# Mutating a minibinder against a bacterial toxin

The site on this bacterial toxin poses a mixed chemical problem. Its helices and an adjoining strand expose hydrophobic side chains among several arginines, so a binder must cover nonpolar surface while accommodating positive charges that are costly to take out of water.

Target sequence: MNRFRLSPEAVQDITAIWTYIAQDNVSMARRVRLELLAVCRRLSQNPGIGHRREDLTDKPVRFFPVYSYLIIYNPDTEPLEIVRVLHGSQNIPRLLE

Starting sequence of the 80-residue minibinder: SLSFKKIAKVILTQLKFISEDFPDNKEFKKIFKEFKKAAKKKDKKKIEKLLKKLIKIAAAAGSDDEEWLEQLLWFFEENQ

In silico complex, binder last:
Amino acid sequence: MNRFRLSPEAVQDITAIWTYIAQDNVSMARRVRLELLAVCRRLSQNPGIGHRREDLTDKPVRFFPVYSYLIIYNPDTEPLEIVRVLHGSQNIPRLLE
Amino acid sequence: SLSFKKIAKVILTQLKFISEDFPDNKEFKKIFKEFKKAAKKKDKKKIEKLLKKLIKIAAAAGSDDEEWLEQLLWFFEENQ
Repeated sequence: MNRFRLSPEAVQDITAIWTYIAQDNVSMARRVRLELLAVCRRLSQNPGIGHRREDLTDKPVRFFPVYSYLIIYNPDTEPLEIVRVLHGSQNIPRLLE
Repeated sequence: SLSFKKIAKVILTQLKFISEDFPDNKEFKKIFKEFKKAAKKKDKKKIEKLLKKLIKIAAAAGSDDEEWLEQLLWFFEENQ
């Protein structure tokens, strides 16, 4: 069964994204969360579609964009581990340390 | 690592908004109230049972919340 698991940090990342959007639009916050989860499920079915970013990290992770966010995951895990969900403007190398 | 209080607050905040998808479901409302009490008592086994019941309710309703609730259960379990 192709499944994924959010790390504790990824749960907090998605919760923070939801909370930020919900200040102005709860319906949009829900929609964004659903889309992030749908992409996580898609990645669990085909882990190779993301890209490595060795310029950002030496960790064994791939990156896949959704809106202005990046889903960061370890493609060699089962269930697929979603490590972080970060905004592209954040200091990604620092947050992955 | 996350404290029990921080973990419970994350989950409670999410359960409050999920409950709006089940406005007429008396069982969901009862479980949400029980969750608040179990969180206050730090009753870890009760919290897990309650989250599993909420997952079953969402699954039976065909709700898009089922997958998110499953992730919240794993979040709780991983931090025990």

The binder meets the toxin mainly through helices 1 and 4. All structures and effects on binding described here are computed by a model, and none is measured in an experiment. Each trial mutates the parent sequence, meaning the best design so far, and is judged against it. Mutations always refer to the binder.

## Trial 1: K6S

K6, in helix 1, only grazes target Q12. With serine in its place, predicted binding is about the same, and the parent sequence stays. S6 has no stable contact, while binder F17 picks up target V26. The lysine probably contributes little to the interface.

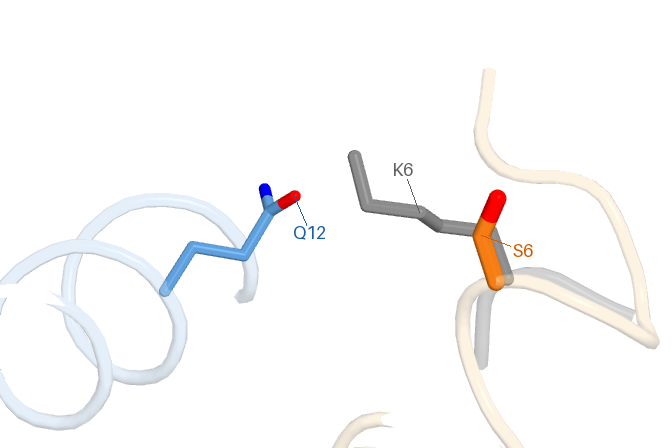
K6S near target Q12, with the old side chain in gray, the new one in orange and target residues in blue. These views use one predicted model apiece and draw its polar contacts as dashes; the text counts only contacts that most of the models share.

## Trial 2: Q14I

Q14, also in helix 1, lies against target T15 and hydrogen-bonds to target R33. The isoleucine variant comes out level in the prediction and is not kept. I14 rests on target W18, and neighboring binder residues gain contacts with target T15, T19 and A22. However, the hydrogen bond disappears, as do packing against target F4 and L34 and the salt bridge from binder D65 to target R30. The gains and losses may cancel.

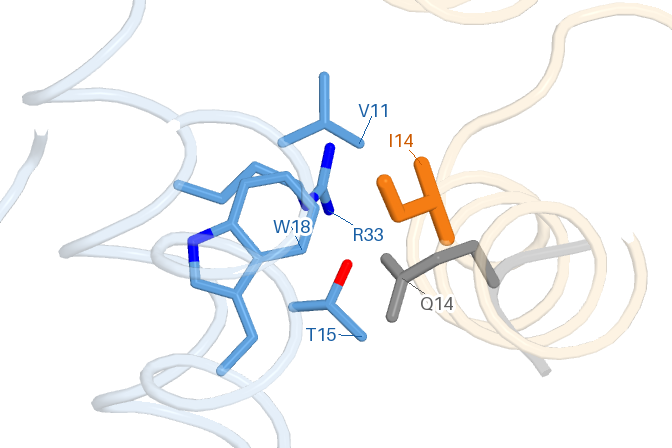
Q14I with target V11, T15, W18 and R33.

## Trial 3: E67R

E67, in helix 4, touches target F4 and forms a salt bridge with target R41. Once arginine reverses its charge, the design is predicted to bind worse, so E67 stays. R67 merely brushes R41. The likely cause is that an attractive pair has been exchanged for neighboring positive charges.

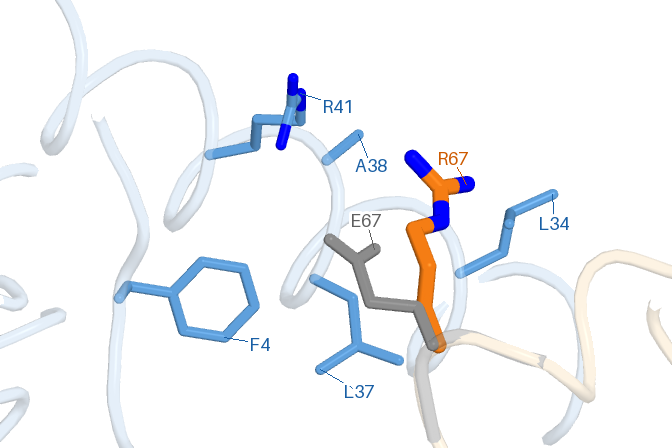
E67R with target F4, L34, L37, A38 and R41.

## Trial 4: D21N and D65T

D21 in helix 1 forms a salt bridge with target R30, and D65 in helix 4 pairs with target R30 and R33. The variant that neutralizes both comes out behind in the prediction and is dropped. N21 still touches and hydrogen-bonds to R30, but T65 has no lasting contact. Binder D64 takes up a salt bridge with R30, while binder E78 loses its bridge to target R5. Reduced negative charge beside the arginines is a plausible cause, though this trial cannot separate the mutations.

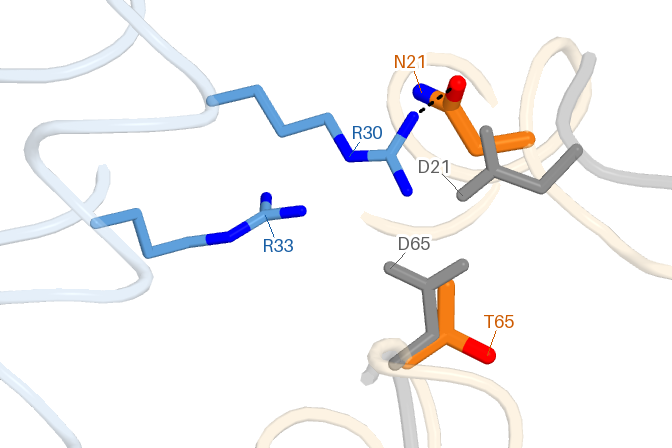
D21N and D65T with target R30 and R33.

## Trial 5: V10I and D64E

V10 in helix 1 rests on target T15, and D64, in the loop before helix 4, rests on target L34. Each mutation adds a carbon while preserving the side chain's character. The design is predicted to bind better and becomes the parent sequence.

I10 and E64 keep the same partners. Elsewhere, binder F17 gains target V26 and binder D21 settles against target R30, while binder N79 leaves target P8. The larger side chains may fit their partners more closely, but the contacts offer no clear explanation, and neither mutation can be credited alone.

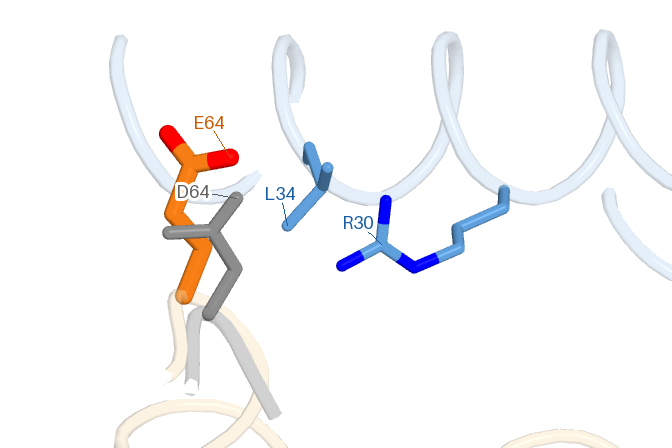
D64E with target R30 and L34.

## Trial 6: W74Y

W74, in helix 4, lies against target R5. Tyrosine here makes no appreciable difference to predicted binding, and W74 is retained. Y74 contacts the same arginine, suggesting that either aromatic ring gives it an adequate surface to rest on.

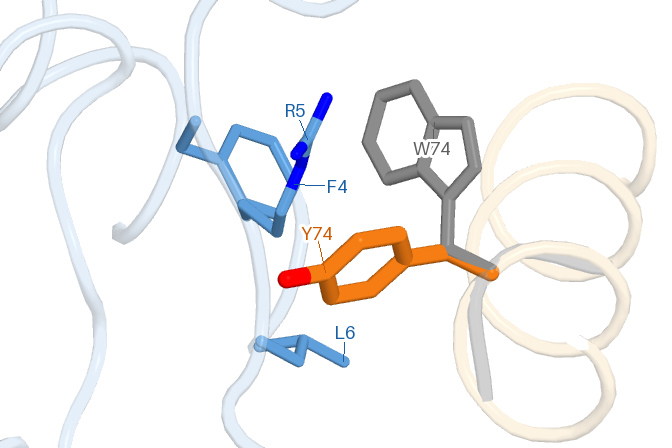
W74Y with target F4, R5 and L6.

## Trial 7: D65W

This mutation puts a bulky, neutral ring in place of the aspartate that pairs with target R30 and R33. By the model, the variant is far less likely to bind, and it is discarded. W65 lies against target W18, R30 and R33, and other binder residues gain contact with target P8 and T15. However, the salt bridges at position 65 are gone, and binder F17 and D21 lose their packing against target V26 and R30. The added surface apparently cannot replace the charge, and the bulk may also disturb helix 1.

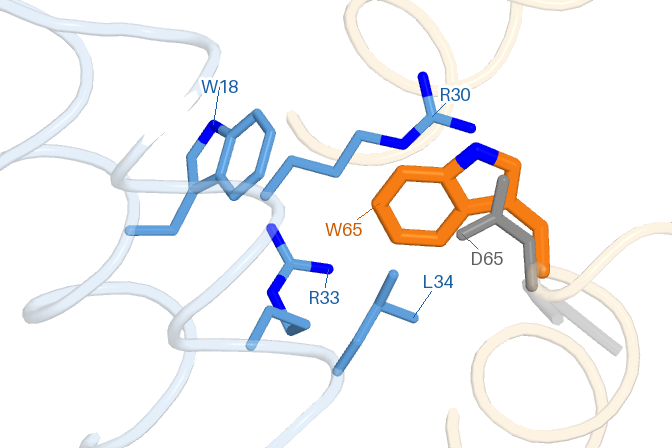
D65W with target W18, R30, R33 and L34.

## Trial 8: T13Y and Q71F

T13 in helix 1 makes only glancing contact with target W18. Q71 in helix 4 sits against F4 and L6 of the target strand and hydrogen-bonds to their backbone. With aromatic residues at both positions, the design comes out far behind in the prediction and is not kept.

The model cannot place this binder reliably, so no new contacts can be assigned. Phenylalanine cannot reproduce the hydrogen bonds of the glutamine amide, which makes Q71F a reasonable suspect, but T13Y may also contribute.

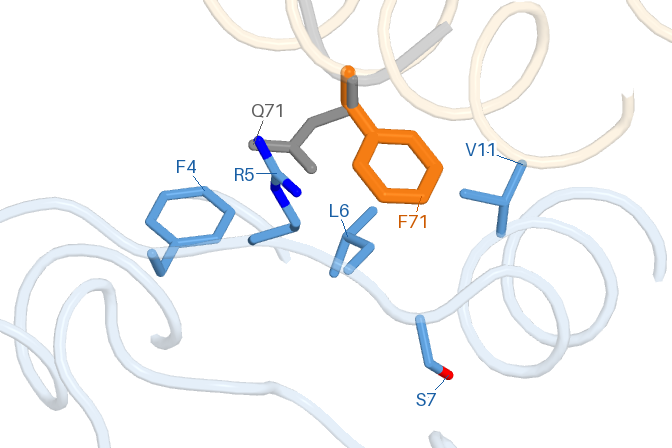
Q71F, with the variant laid onto the earlier design's pose, beside target F4, R5, L6, S7 and V11.

## Trial 9: W68Y

W68, in helix 4, nestles among target L6, I14, R33 and L37. The tyrosine variant is predicted to bind worse, leaving the parent sequence in place. Y68 keeps R33 and L37 but no longer reaches L6 or I14, although binder W74 and N79 gain contacts with target P79 and P8, respectively. The smaller, more polar ring probably fills this largely hydrophobic patch less well.

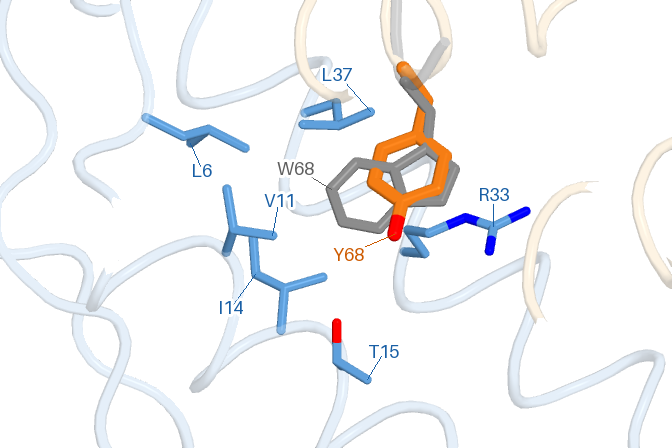
W68Y with target L6, V11, I14, T15, R33 and L37.

## Trial 10: W68Q and F75H

W68 covers the patch around target L6, I14 and L37, while F75, two turns along helix 4, covers target P8, V11 and Q12. Making both more polar leaves the design much less likely to bind, by the model, and neither mutation is carried forward. No trustworthy arrangement of the complex emerges. Loss of hydrophobic packing is the likely reason, consistent with W68Y, although the share of each mutation is unknown.

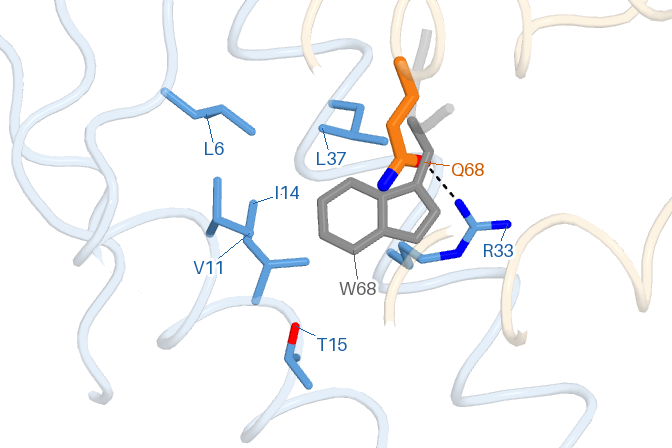
W68Q with target L6, V11, I14, T15, R33 and L37.

## Trial 11: D65V

Valine, small and nonpolar, replaces the aspartate that bridges target R30 and R33. The variant falls behind in the prediction, and D65 stays. V65 only skims R33. As with D65W, binder F17 and D21 lose packing against target V26 and R30, although helix 1 gains contacts with target Q12 and T15. Threonine, tryptophan and valine differ in shape but all lack the carboxylate, which points to charge as the important property here.

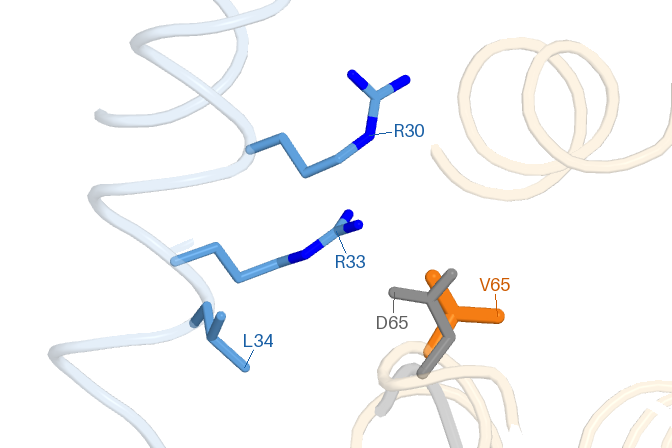
D65V with target R30, R33 and L34.

## Trial 12: F75Y and E78D

In helix 4, F75 contacts target P8, V11 and Q12, and E78 forms a salt bridge with target R5. Adding a hydroxyl to the ring and shortening the acid leaves predicted binding essentially unchanged, so the parent sequence stands. Y75 keeps the ring's partners and adds a hydrogen bond to Q12, D78 keeps the salt bridge, and binder Q14 and W68 pick up contact with target T15. The new hydrogen bond may bring little because it replaces bonds to water.

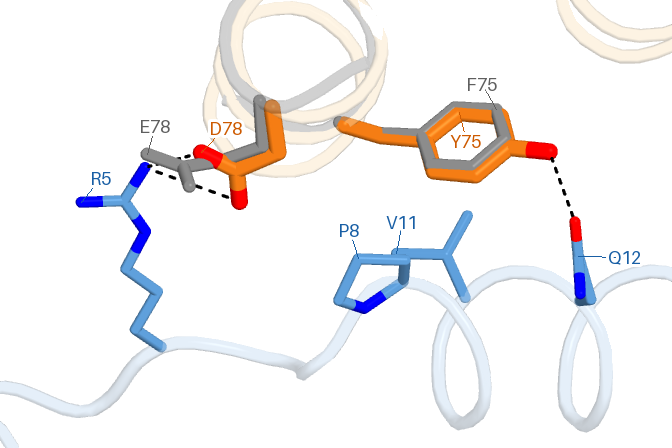
F75Y and E78D with target R5, P8, V11 and Q12.

## Trial 13: L2Q

L2, in the binder's N-terminal loop, leans on target Q12. With glutamine there, the design is predicted to bind about equally well, and L2 remains. Q2 makes no persistent contact with the toxin, which suggests that the leucine contact is dispensable.

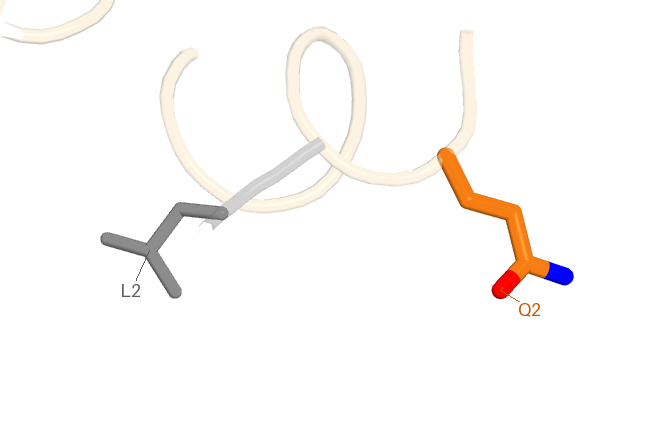
L2Q, with the old binder laid onto the new pose and no target residue close enough to be drawn.

## Trial 14: L2H and T13R

Histidine replaces the leucine that touches target Q12, and arginine replaces the threonine that grazes target W18. Together they make binding less likely, by the model, and both are dropped. H2 has no stable partner, while R13 touches and hydrogen-bonds to target T19. Contacts with target Q12 and P8 appear elsewhere, but binder D21 loses its packing against target R30.

Since L2Q gives up the same leucine contact without a predicted cost, suspicion falls on the positive charge added near an arginine-rich surface. Neither mutation is tested alone, so this is tentative.

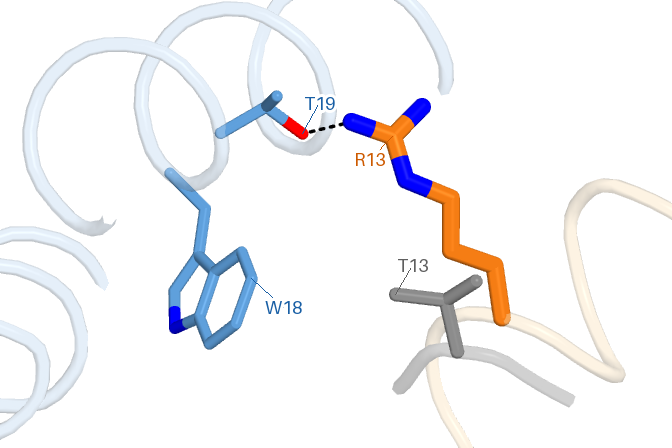
T13R with target W18 and T19.

## Trial 15: E78D

E78, the salt-bridge partner of target R5, is now shortened on its own. The prediction shows no real change, and the mutation is not adopted. D78 keeps the bridge, and binder Q14 and W68 again gain contact with target T15. Either acid seems able to reach the flexible arginine.

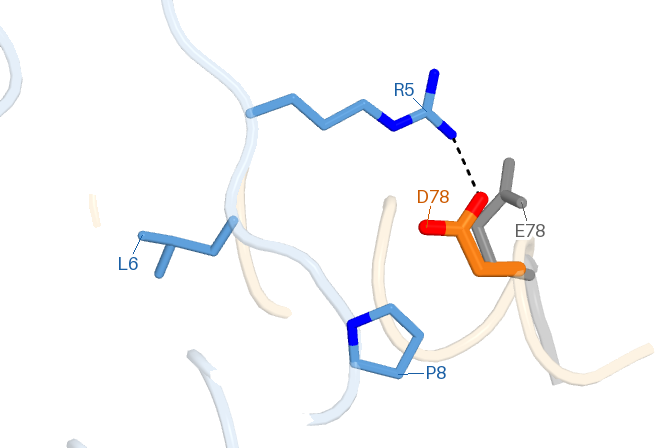
E78D with target R5, L6 and P8.

## Trial 16: E67R

This charge reversal recurs in the parent sequence carrying I10 and E64, where E67 still touches target F4 and pairs with target R41. The variant again comes out behind in the prediction and is set aside. R67 puts its positive charge close to R41. The same result in both backgrounds supports the inference that this position suits an acid.

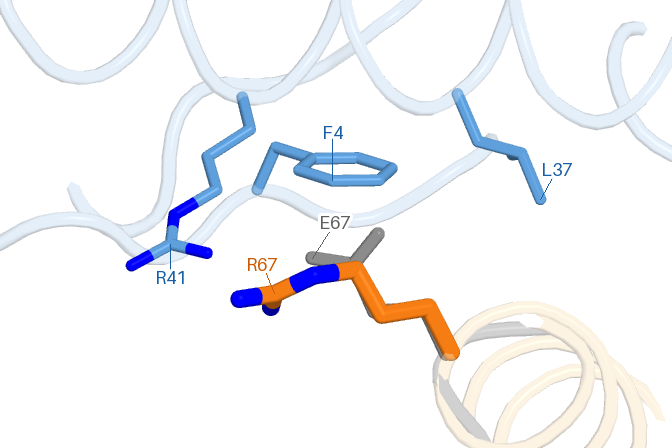
E67R with target F4, L37 and R41.

## Trial 17: F17D

F17, in helix 1, lies against target W18 and V26, and the mutation trades its ring for a small carboxylate. The design comes out ahead in the prediction and becomes the parent sequence.

D17 gives up V26 but still touches W18. It forms salt bridges with target R30 and R33, and also engages R30 through packing and a backbone hydrogen bond. Binder Q14 and W68 gain contacts with target T15 and V11, respectively. The position lies within reach of the arginines, and pairing with their charges probably outweighs the lost hydrophobic contact.

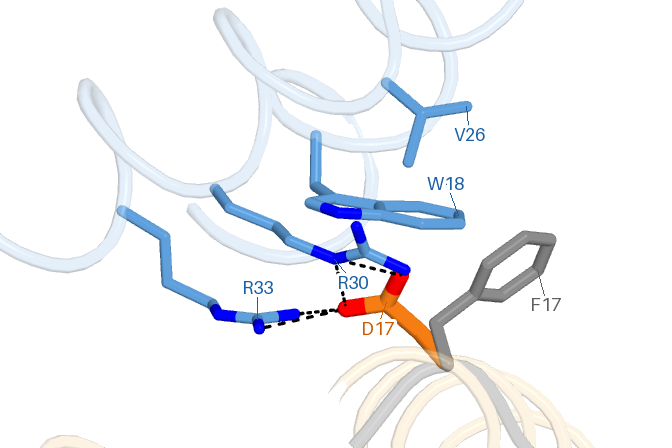
F17D with target W18, V26, R30 and R33.

## The design with V10I, F17D and D64E

The best design carries V10I, F17D and D64E, and it is predicted to bind far better than the starting sequence. The model places it on the toxin with confidence. In this complex, binder D17 and D21 pair with target R30, while binder D17 and D65 pair with target R33.

Final sequence: SLSFKKIAKIILTQLKDISEDFPDNKEFKKIFKEFKKAAKKKDKKKIEKLLKKLIKIAAAAGSEDEEWLEQLLWFFEENQ

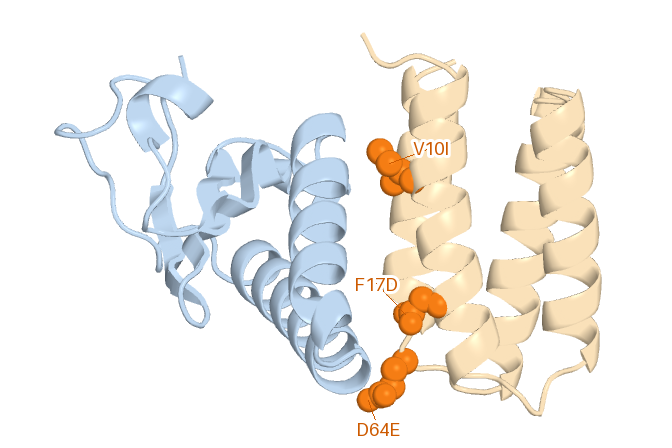
The whole final complex, with the target in pale blue, the binder in pale orange and the side chains that differ from the start as orange spheres.

## What this target wants from a binder

The predictions favor acidic side chains facing the toxin's arginines: aspartate at binder positions 17 and 65, beside target R30 and R33, and glutamate at 67, beside target R41. Binder D21 belongs to the same network, although its role is not isolated. They also favor tryptophan at binder position 68, spanning target L6, I14 and L37. Paired mutations give less direct support for keeping binder Q71 against the strand backbone and phenylalanine or tyrosine at 75, and for combining I10 with E64.

The model is more tolerant elsewhere on the binder, accepting glutamine at 2, serine at 6, isoleucine at 14, tyrosine at 74 and either acid at 78. It disfavors neutral replacements at 65, especially bulky tryptophan, as well as a positive charge at 67 and smaller, more polar residues at 68. Large residues at 13 warrant caution, since both paired variants containing them are predicted to bind worse. Overall, the predictions favor covering the hydrophobic patch and pairing the surrounding arginines with acids over simply adding contacts.